User: What chemical problem does this site on the Clostridium DUF4325 domain-containing protein pose for an antibody Fv?

Target: MKIINLGKCKKSESKVLSGRDVGIKWRKNFELNKIDNLDDEIEIIVPDDLYSINISFFLGLFGDSVRALGAEGFKNKYKFKCDDFLKKNIDKYIDKALRTSDILKG

Starting Fv: VH: DVHLQESGPGLVKPSQSLSLTCYVTGYSISRGGRFTWIRQFPGNKLEWMGYIYPSGYTGYNPSLKNRISITRDTSKNQFFLKLNSVTAEDTASYYCAARVYGNGRYPDYWGQGTTLTVSS VL: QIVLTQSPAIMSASPGEKVTLTCSASSTIDTSALYWYQQKPGSSPKLWIYSTSKLASGVPARFSGSGSGTSYSLTISSLEAEDGASYFCHQVYGEVFTFGGGTKLEIK

Computed backbone of the complex, before any changes:
């Protein structure tokens, strides 16, 4: 099982992951296009000192994975290790990745 | 139960384009998955040609470069192969295949294949 | 692009024998990206083993897969007549997905 720690994406003092461009940069760095072709389950670690992941960052990083795998496939492949509040937000972001045309441009 | 079936012309003349359709039943392709074209040459060698996701994102074999196009129509539950400028070397059996619901378990569905001959 | 080499191209064995088919990769691949397909004449390939060692649905327990790095194998612990087929390894680790040339397993 591969592990991706989102703490790497954080500015040193920030408690929020934000920015579509930042998400896209880290998608390339983590090579998620390649990972999406593999059978591996991926554990996503969200460090305890991170309060929020905003939708633009999520869609930049994972939007193309959601669209490629579908909602069920994405949830089965990407296992988020975080509190229930963040998990609830991630579920909303997955739904939005499948519904808006602006996401297809990213 | 997921089923795939290829359809195409059987015979194509050199320098023309071949066009194939994969009909998918038992699964809505808009739900996700990777939809793939593979061919098998005389002598049994298999070649991966490319894939499409429901979003329209594609990955292609570089050996097919600007000759290949894979598309889908989610409303018809179909995906398509177009290969331009064919030669006798493109004579093969063509398969469509699908990986659906990627949970680390692997339902992998193939069509029965359709033979395509490039001959003048 | 990652070349998969299967040797020999044709292998013969009798029912009850242990058979091992090999697949060699030109560079290291993840075990999660290595598959085996079985193909009988007149039929499409069928997924047989995925992620190196996991059996596809309906595959008999006499089949197993193993390997890592550049060296992979499919083993049949006690060959049965129905196992006569061509077997292909396949990788999805590189940007170009590739198949091995196959080994045709003939039953004596």
């Amino acid at each position: 099982m591969k592990i991706i720690n989102l703490g790497k994406c954080k500015k040193s003092e920030s408690k929020v992951l934000s920015g579509r461009d930042v998400g896209i940069k880290w998608r390339k760095n983590f090579e998620l296009n390649k990972i999406d072709n593999l059978d591996d389950e991926i554990e996503i670690i969200v460090p305890d000192d991170l309060y929020s992941i905003n939708i633009s960052f999520f869609l930049g990083l994972f939007g193309d994975s959601v669209r490629a795998l579908g909602a069920e496939g994405f949830k089965n492949k990407y296992k988020f290790k975080c509190d229930d509040f963040l998990k609830k937000n991630i579920d909303k972001y997955i739904d939005k990745a499948l519904r808006t045309s602006d996401i297809l441009k990213g | 139960d997921v089923h795939l079936q290829e359809s195409g012309p059987g015979l194509v003349k050199p320098s023309q384009s071949l066009s194939l359709t994969c009909y998918v039943t038992g699964y809505s392709i808009s739900r996700g998955g990777r939809f793939t074209w593979i061919r098998q040459f005389p002598g049994n060698k298999l070649e991966w040609m490319g894939y499409i996701y429901p979003s329209g994102y594609t990955g292609y074999n570089p050996s097919l470069k600007n000759r290949i196009s894979i598309t889908r129509d989610t409303s018809k539950n179909q995906f398509f192969l177009k290969l331009n400028s064919v030669t006798a070397e493109d004579t093969a059996s063509y398969y469509c295949a699908a990986r659906v619901y990627g949970n680390g378990r692997y339902p992998d569905y193939w069509g029965q294949g359709t033979t395509l001959t490039v001959s003048s | 692009q990652i070349v998969l080499t299967q040797s020999p191209a044709i292998m013969s064995a009798s029912p009850g024998e242990k058979v091992t088919l090999t697949c060699s990769a030109s560079s290291t691949i993840d075990t999660s990206a290595l598959y085996w397909y079985q193909q009988k004449p007149g039929s499409s390939p069928k997924l047989w083993i995925y992620s190196t060692s996991k059996l596809a649905s309906g595959v008999p327990a006499r089949f197993s897969g193993s390997g890592s790095g550049t060296s992979y194998s499919l083993t049949i612990s006690s060959l049965e007549a129905e196992d006569g087929a061509s077997y292909f390894c396949h990788q999805v680790y590189g940007e170009v997905f590739t198949f091995g040339g196959g080994t045709k397993l003939e039953i004596k």

Advisor: The site spans helices and loops that mix acidic, basic and small hydrophobic residues. A binder has to replace the water around the polar groups with suitable partners while fitting against the nonpolar ones. At the start, VH Arg99 pairs with the target's Asp39, VH Arg31 with Glu72 and VL Asp30 with Lys2, while aromatic side chains meet Lys34, Asn37 and Ala68.

All structures and effects here are computed predictions, with no binding measured. Numbering runs sequentially along each chain; binder residues carry VH or VL, and the rest are the target's.

User: The first step is VH Y57R. This CDR-H2 tyrosine has no stable contact with the target. Is predicted binding tighter or looser?

Advisor: Much tighter, and this becomes the best design so far. VH Arg57 forms a salt bridge with Asp36, and it both hydrogen-bonds to and rests against Asn33. Its long, positive side chain reaches polar partners the tyrosine leaves unused, which apparently outweighs the nearby like charge of Arg27.

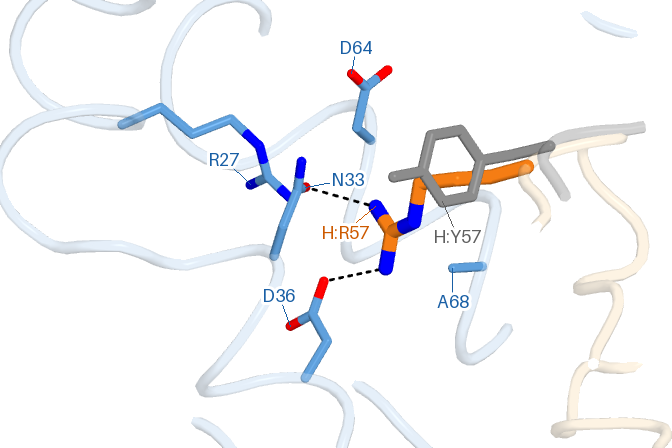
VH Y57R near Arg27, Asn33 and Asp36, with the old side chain gray, the new one orange and target residues blue. The close-ups each come from a single predicted structure, whose polar contacts are dashed; the description keeps to bonds found in a majority of the models.

User: Next come VH Y53P and VL S32P. VH Tyr53 hydrogen-bonds to Asn37 and the Asp36 backbone and lies against Ala68; VL Ser32 hydrogen-bonds to Asp40. Is this a predicted improvement or regression over the best design so far?

Advisor: A large predicted regression, with no reliable model of the complex. Proline offers no hydrogen-bond donor and constrains the backbone, so either substitution could be responsible.

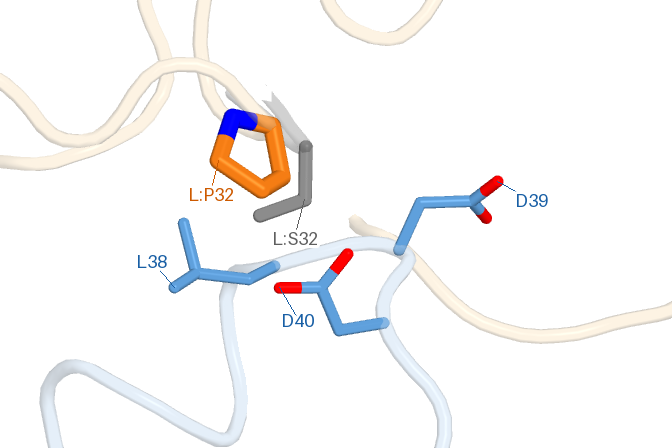
VL S32P beside Leu38, Asp39 and Asp40.

User: VH S55G removes a side chain that rests on Arg67, and VL S32Y replaces the serine bonded to Asp40. Does the variant gain or lose predicted affinity?

Advisor: It loses a great deal, and its placement on the target is uncertain. Glycine may loosen CDR-H2, or tyrosine may be too bulky beside Asp40; the pair doesn't separate these possibilities.

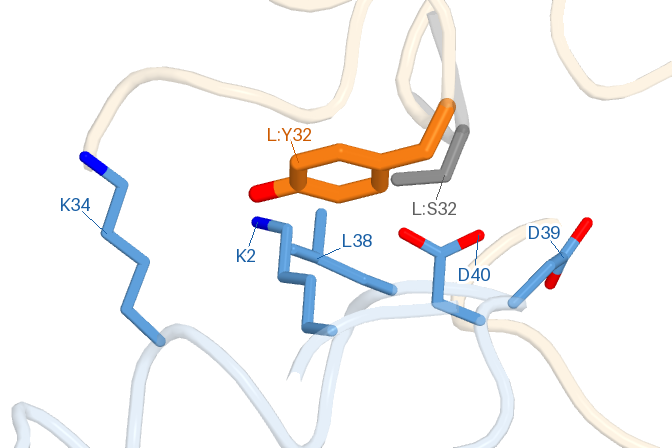
VL S32Y laid onto the earlier design's pose, near Leu38, Asp39 and Asp40.

User: VH Gly32 grazes Ala68, Leu69 and Gly70, and VL Ser51 hydrogen-bonds to Asp39. Is VH G32S with VL S51E predicted to be enhancing, neutral or detrimental?

Advisor: Strongly detrimental, and no dependable binding geometry emerges. Glutamate would bring a negative charge to an aspartate in place of a donor, a plausible cause, though losing the glycine may matter too.

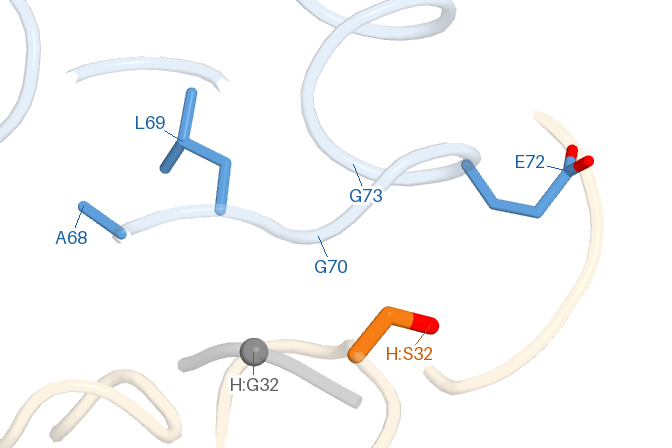
VH G32S beside Ala68, Leu69 and Gly70.

User: VH Asn103, in CDR-H3, hydrogen-bonds to Glu72 through its backbone. Does predicted binding rise after VH N103R?

Advisor: No, it stays about flat, so the asparagine remains. The arginine only brushes Glu72 and Asn76 and forms no salt bridge. An opposite charge nearby seems to be insufficient unless the side chains actually meet.

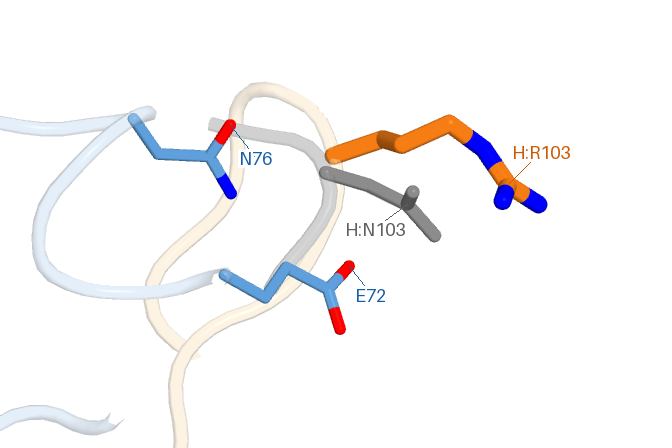
VH N103R beside Glu72 and Asn76.

User: VH Gly33 makes a backbone-to-backbone hydrogen bond with Ala68. Is the predicted effect of VH G33M, with VL S32Q at the Asp40 contact, positive, negative or null?

Advisor: Strongly negative, with no trustworthy pose. Backbones must come close to bond, so methionine may not fit, but the longer glutamine could also contribute.

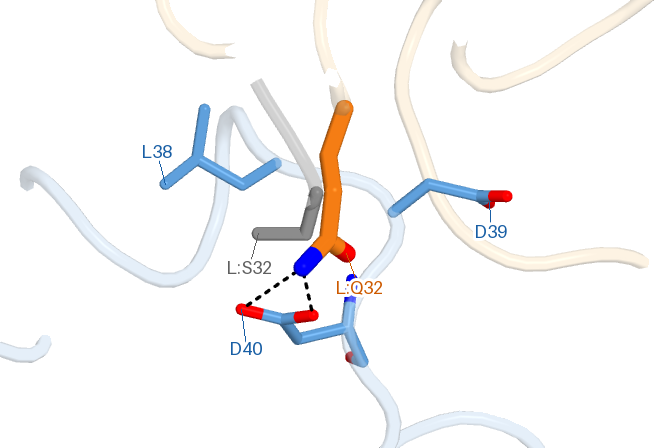
VL S32Q beside Leu38, Asp39 and Asp40.

User: VH Pro54 lightly touches Ala68, as VL Ala33 does Leu38. Is modelled binding tighter or looser after VH P54I and VL A33L?

Advisor: Much looser, and the model cannot place the Fv with confidence. Both substitutions add branched bulk, perhaps where there is little room. A light contact need not mean an empty pocket.

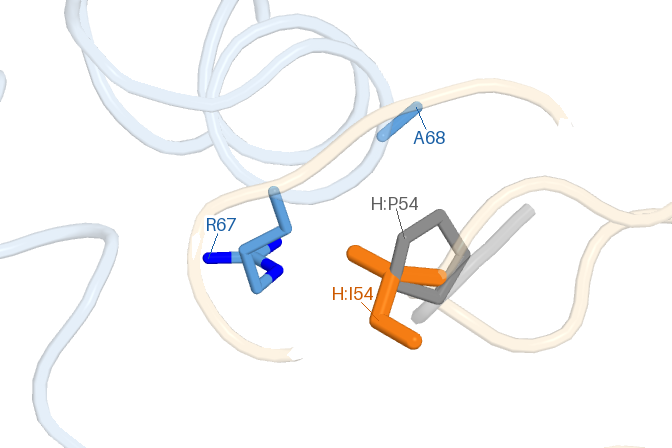
VH P54I beside Arg67 and Ala68.

User: VH G32W alone replaces the glycine that skims Ala68, Leu69 and Gly70. Is that a predicted improvement or regression?

Advisor: A large predicted regression. The tryptophan makes only glancing contact with Leu69 and Glu72. Elsewhere, VH Tyr53 gains packing on Leu69, while VH Ser55 and VH Tyr106 bond to the backbones of Arg67 and Asp39, respectively. These gains don't explain the loss. Since serine here also appears in a weaker variant, the loop may depend on glycine's size or flexibility.

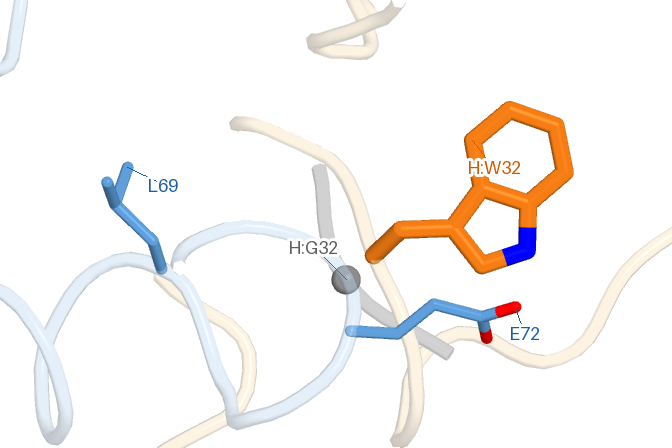
VH G32W near Leu69 and Glu72, with the old binder laid onto the new pose.

User: VH N103T changes the residue whose backbone bonds to Glu72, and VL S51H the serine bonded to Asp39. Is affinity expected to be gained or lost?

Advisor: Lost, by a wide margin. VH Thr103 has no lasting target contact, and VL His51 leans on Asp39 without a hydrogen bond. VH N103R gives up the Glu72 bond at little predicted cost, which casts suspicion on the histidine without isolating it.

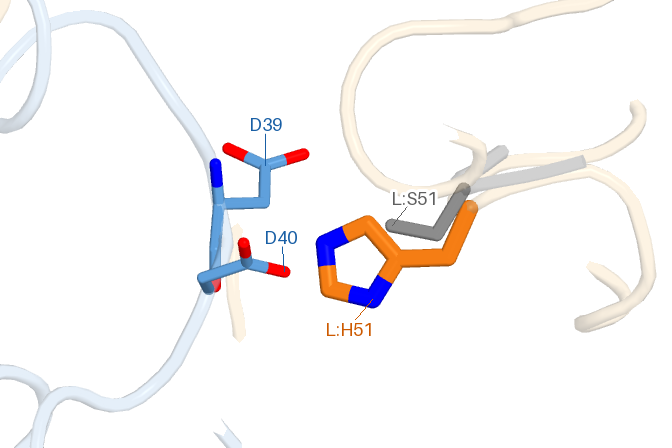
VL S51H beside Asp39 and Asp40.

User: VH Arg31 has a salt bridge with Glu72, and VL Ser32 its bond to Asp40. How would you classify the predicted effect of VH R31S with VL S32N?

Advisor: Detrimental. VH Ser31 merely grazes Leu69 and Gly70, and VL Asn32 packs against Leu38 and Asp40. Asp40 gains a hydrogen bond from VL Ser51 and a salt bridge with VL Lys54, and the VL Gly94 backbone bonds to Asn37. This rearrangement apparently fails to repay the lost interactions.

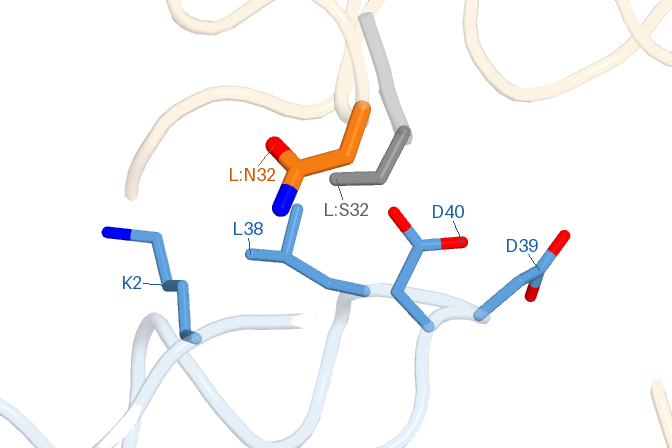
VL S32N beside Leu38, Asp39 and Asp40.

User: VH G33D alone changes the glycine whose backbone bonds to Ala68. Does computed binding rise?

Advisor: No, it falls sharply, leaving no credible pose. Together with the methionine variant, this suggests the trouble is having a side chain at all, charged or nonpolar. Glycine probably permits the close approach or backbone shape that the bond requires.

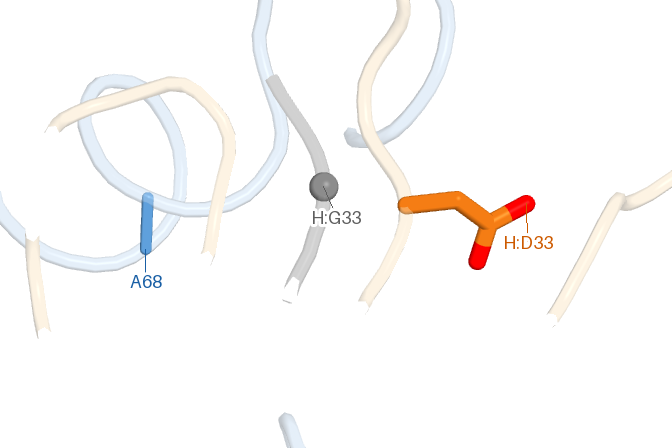
VH G33D beside Ala68.

User: VH N103S and VL S32K alter the residues bonded to Glu72 and Asp40, respectively. Is the predicted effect positive, negative or null?

Advisor: Negative. VH Ser103 just reaches Asn76, and VL Lys32 lies against Asp40 without a salt bridge. Lysine may be too long to aim its charge there, though the VH substitution could share the cost.

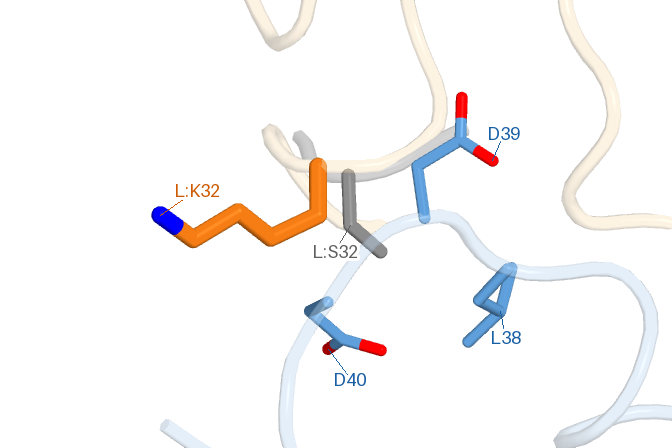
VL S32K beside Leu38, Asp39 and Asp40.

User: VH Y53F removes only the hydroxyl from the tyrosine that bonds to Asn37 and the Asp36 backbone and packs against Ala68. Tighter or looser in the prediction?

Advisor: Far looser, and the complex is no longer confidently modelled. Phenylalanine keeps the ring but cannot make those hydrogen bonds, so the hydroxyl looks like an anchor that packing alone cannot replace.

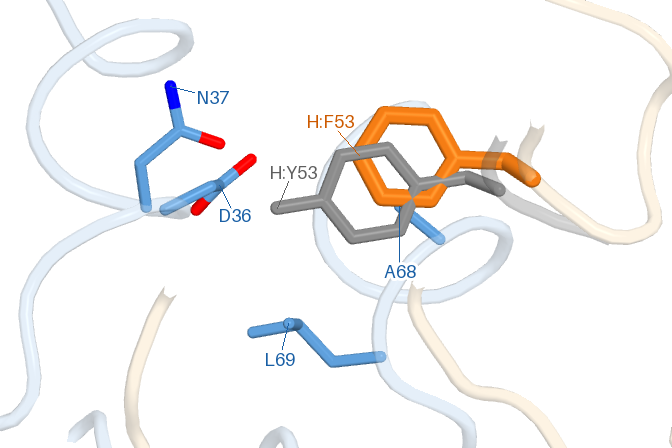
VH Y53F laid onto the earlier design's pose, near Asp36, Asn37 and Ala68.

User: VH Pro54 brushes Ala68, while VL Tyr93 hydrogen-bonds to and packs against Lys34. Is VH P54A with VL Y93P a predicted improvement or regression?

Advisor: A predicted improvement, and both substitutions enter the best design so far. VH Ala54 lightly touches Arg67 and Ala68, and VL Pro93 grazes Asn37. The Lys34 contacts go, as does the bond from VL Ser32 to Asp40. However, VH Arg34 now packs on Asn37, and VH Tyr53 adds packing on Asp36 and a bond to the Asn37 backbone. Alanine may let CDR-H2 settle better, but neither substitution can be credited alone.

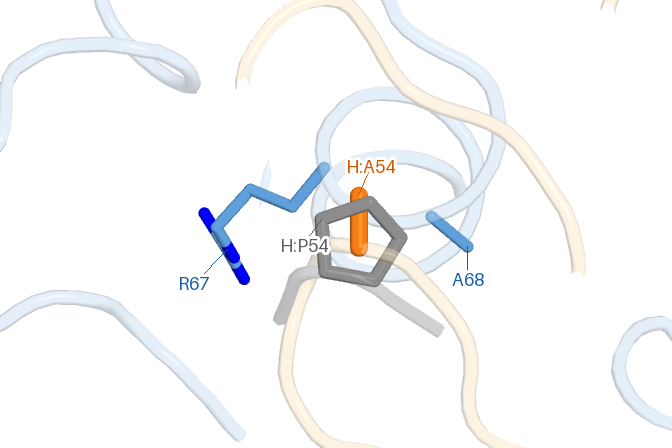
VH P54A beside Arg67 and Ala68.

User: In CDR-H3, VH Arg99 forms a salt bridge with Asp39 and VH Gly104 skims Asn76. Do VH R99P and VH G104L gain or lose predicted affinity?

Advisor: They lose heavily, and no reliable pose remains. Proline removes Asp39's charged partner, and adding a proline while removing a glycine may also reshape the loop.

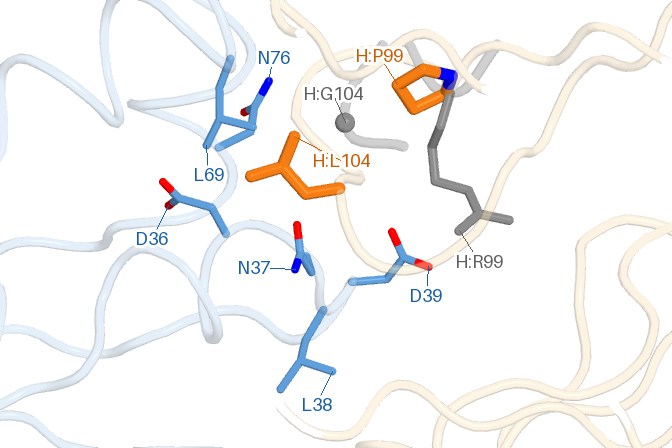
VH R99P and VH G104L laid onto the earlier design's pose, near Asn37, Asp39 and Asn76.

User: VH T58L changes a residue with no persistent target contact, and VL P93Y restores tyrosine where proline grazes Asn37. Is the predicted effect enhancing, neutral or detrimental?

Advisor: Enhancing, and both carry forward into the best design so far. VL Tyr93 again packs against Lys34, and VH Ser55 gains contact with Ala68. Packing is lost from VH Arg34 and VH Tyr51 on Asn37, and from VH Tyr53 on Asp36. VH Leu58 also stays off the target, so any benefit from it is presumably indirect. The restored ring may help, but it isn't tested alone.

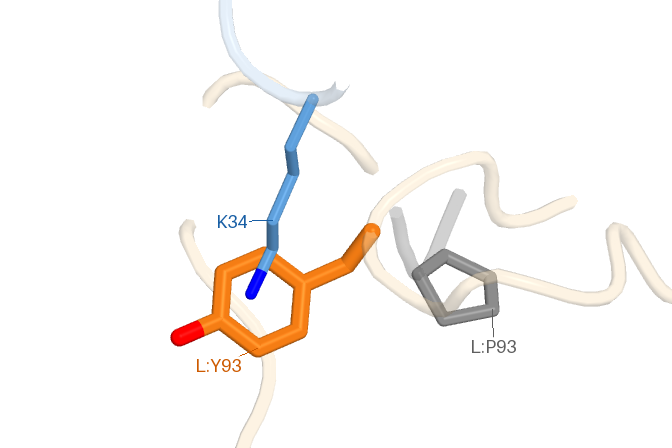
VL P93Y beside Lys34.

User: VH Ser55 rests on Arg67 and Ala68, and VL Tyr35 hydrogen-bonds to Asp39. Does predicted binding rise after VH S55I with VL Y35K?

Advisor: No, it falls. VH Ile55 keeps the packing on Arg67 but not on Ala68, and VL Lys35 makes a salt bridge with Asp39. That aspartate already has VH Arg99 as a partner, so more charge may not repay the lost ring, or isoleucine may simply fit less well.

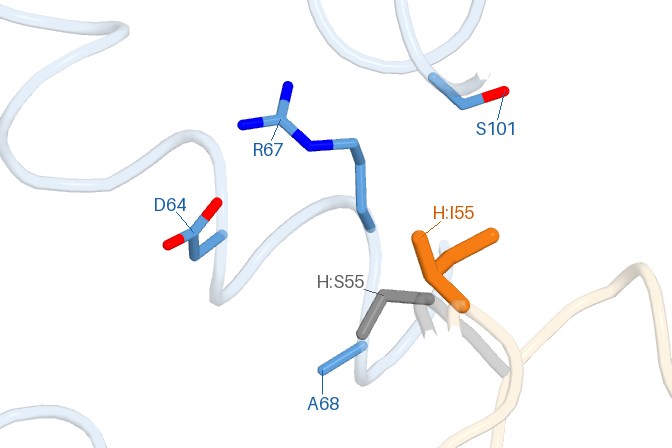
VH S55I beside Asp64, Arg67 and Ala68.

User: Which design is best overall, and what does this target want from a binder?

Advisor: The best carries VH P54A, VH Y57R and VH T58L, with VL back at its starting sequence. It is predicted to bind far better than the start, with a confidently modelled interface.

Final Fv: VH: DVHLQESGPGLVKPSQSLSLTCYVTGYSISRGGRFTWIRQFPGNKLEWMGYIYASGRLGYNPSLKNRISITRDTSKNQFFLKLNSVTAEDTASYYCAARVYGNGRYPDYWGQGTTLTVSS VL: QIVLTQSPAIMSASPGEKVTLTCSASSTIDTSALYWYQQKPGSSPKLWIYSTSKLASGVPARFSGSGSGTSYSLTISSLEAEDGASYFCHQVYGEVFTFGGGTKLEIK

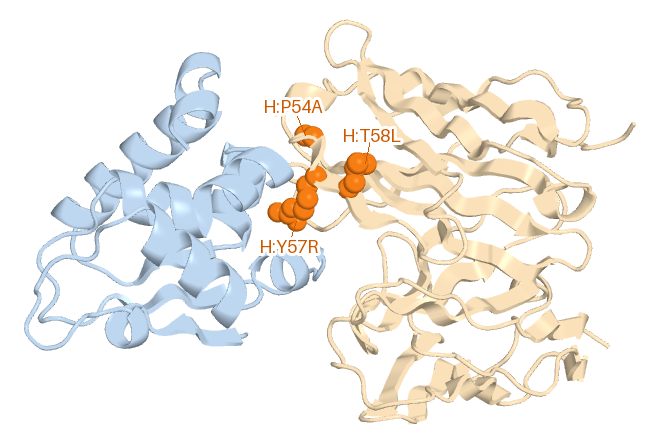
The whole final complex, with the target pale blue, the binder pale orange and side chains that differ from the start as orange spheres.

The predictions favor well-placed polar groups and a close backbone fit. Single substitutions give the clearest evidence: arginine at VH 57 to reach Asp36 and Asn33, tyrosine at VH 53 to bond with Asp36 and Asn37, and glycine at VH 32 and VH 33 beside Ala68.

Paired substitutions give weaker support for keeping VH Arg99 and VL Tyr35 at Asp39, small serines at VL 32 and VL 51 by the acidic loop, and VH Ser55 against Arg67 and Ala68. In the final model, VL Tyr93 also covers Lys34, VL Phe97 and VH Arg34 engage Asn37, VH Tyr101 lies on Leu69 and Gly73, and VL Asp30 pairs with Lys2. VH Ala54 and VH Leu58 are favored only in combination with other changes.

The predictions argue against adding side chains at the CDR-H1 glycines or removing the VH Tyr53 hydroxyl and, less firmly, against crowding Asp39 and Asp40 with bulk or negative charge. Added positive charge is favored only where it reaches an acidic partner without displacing a useful contact.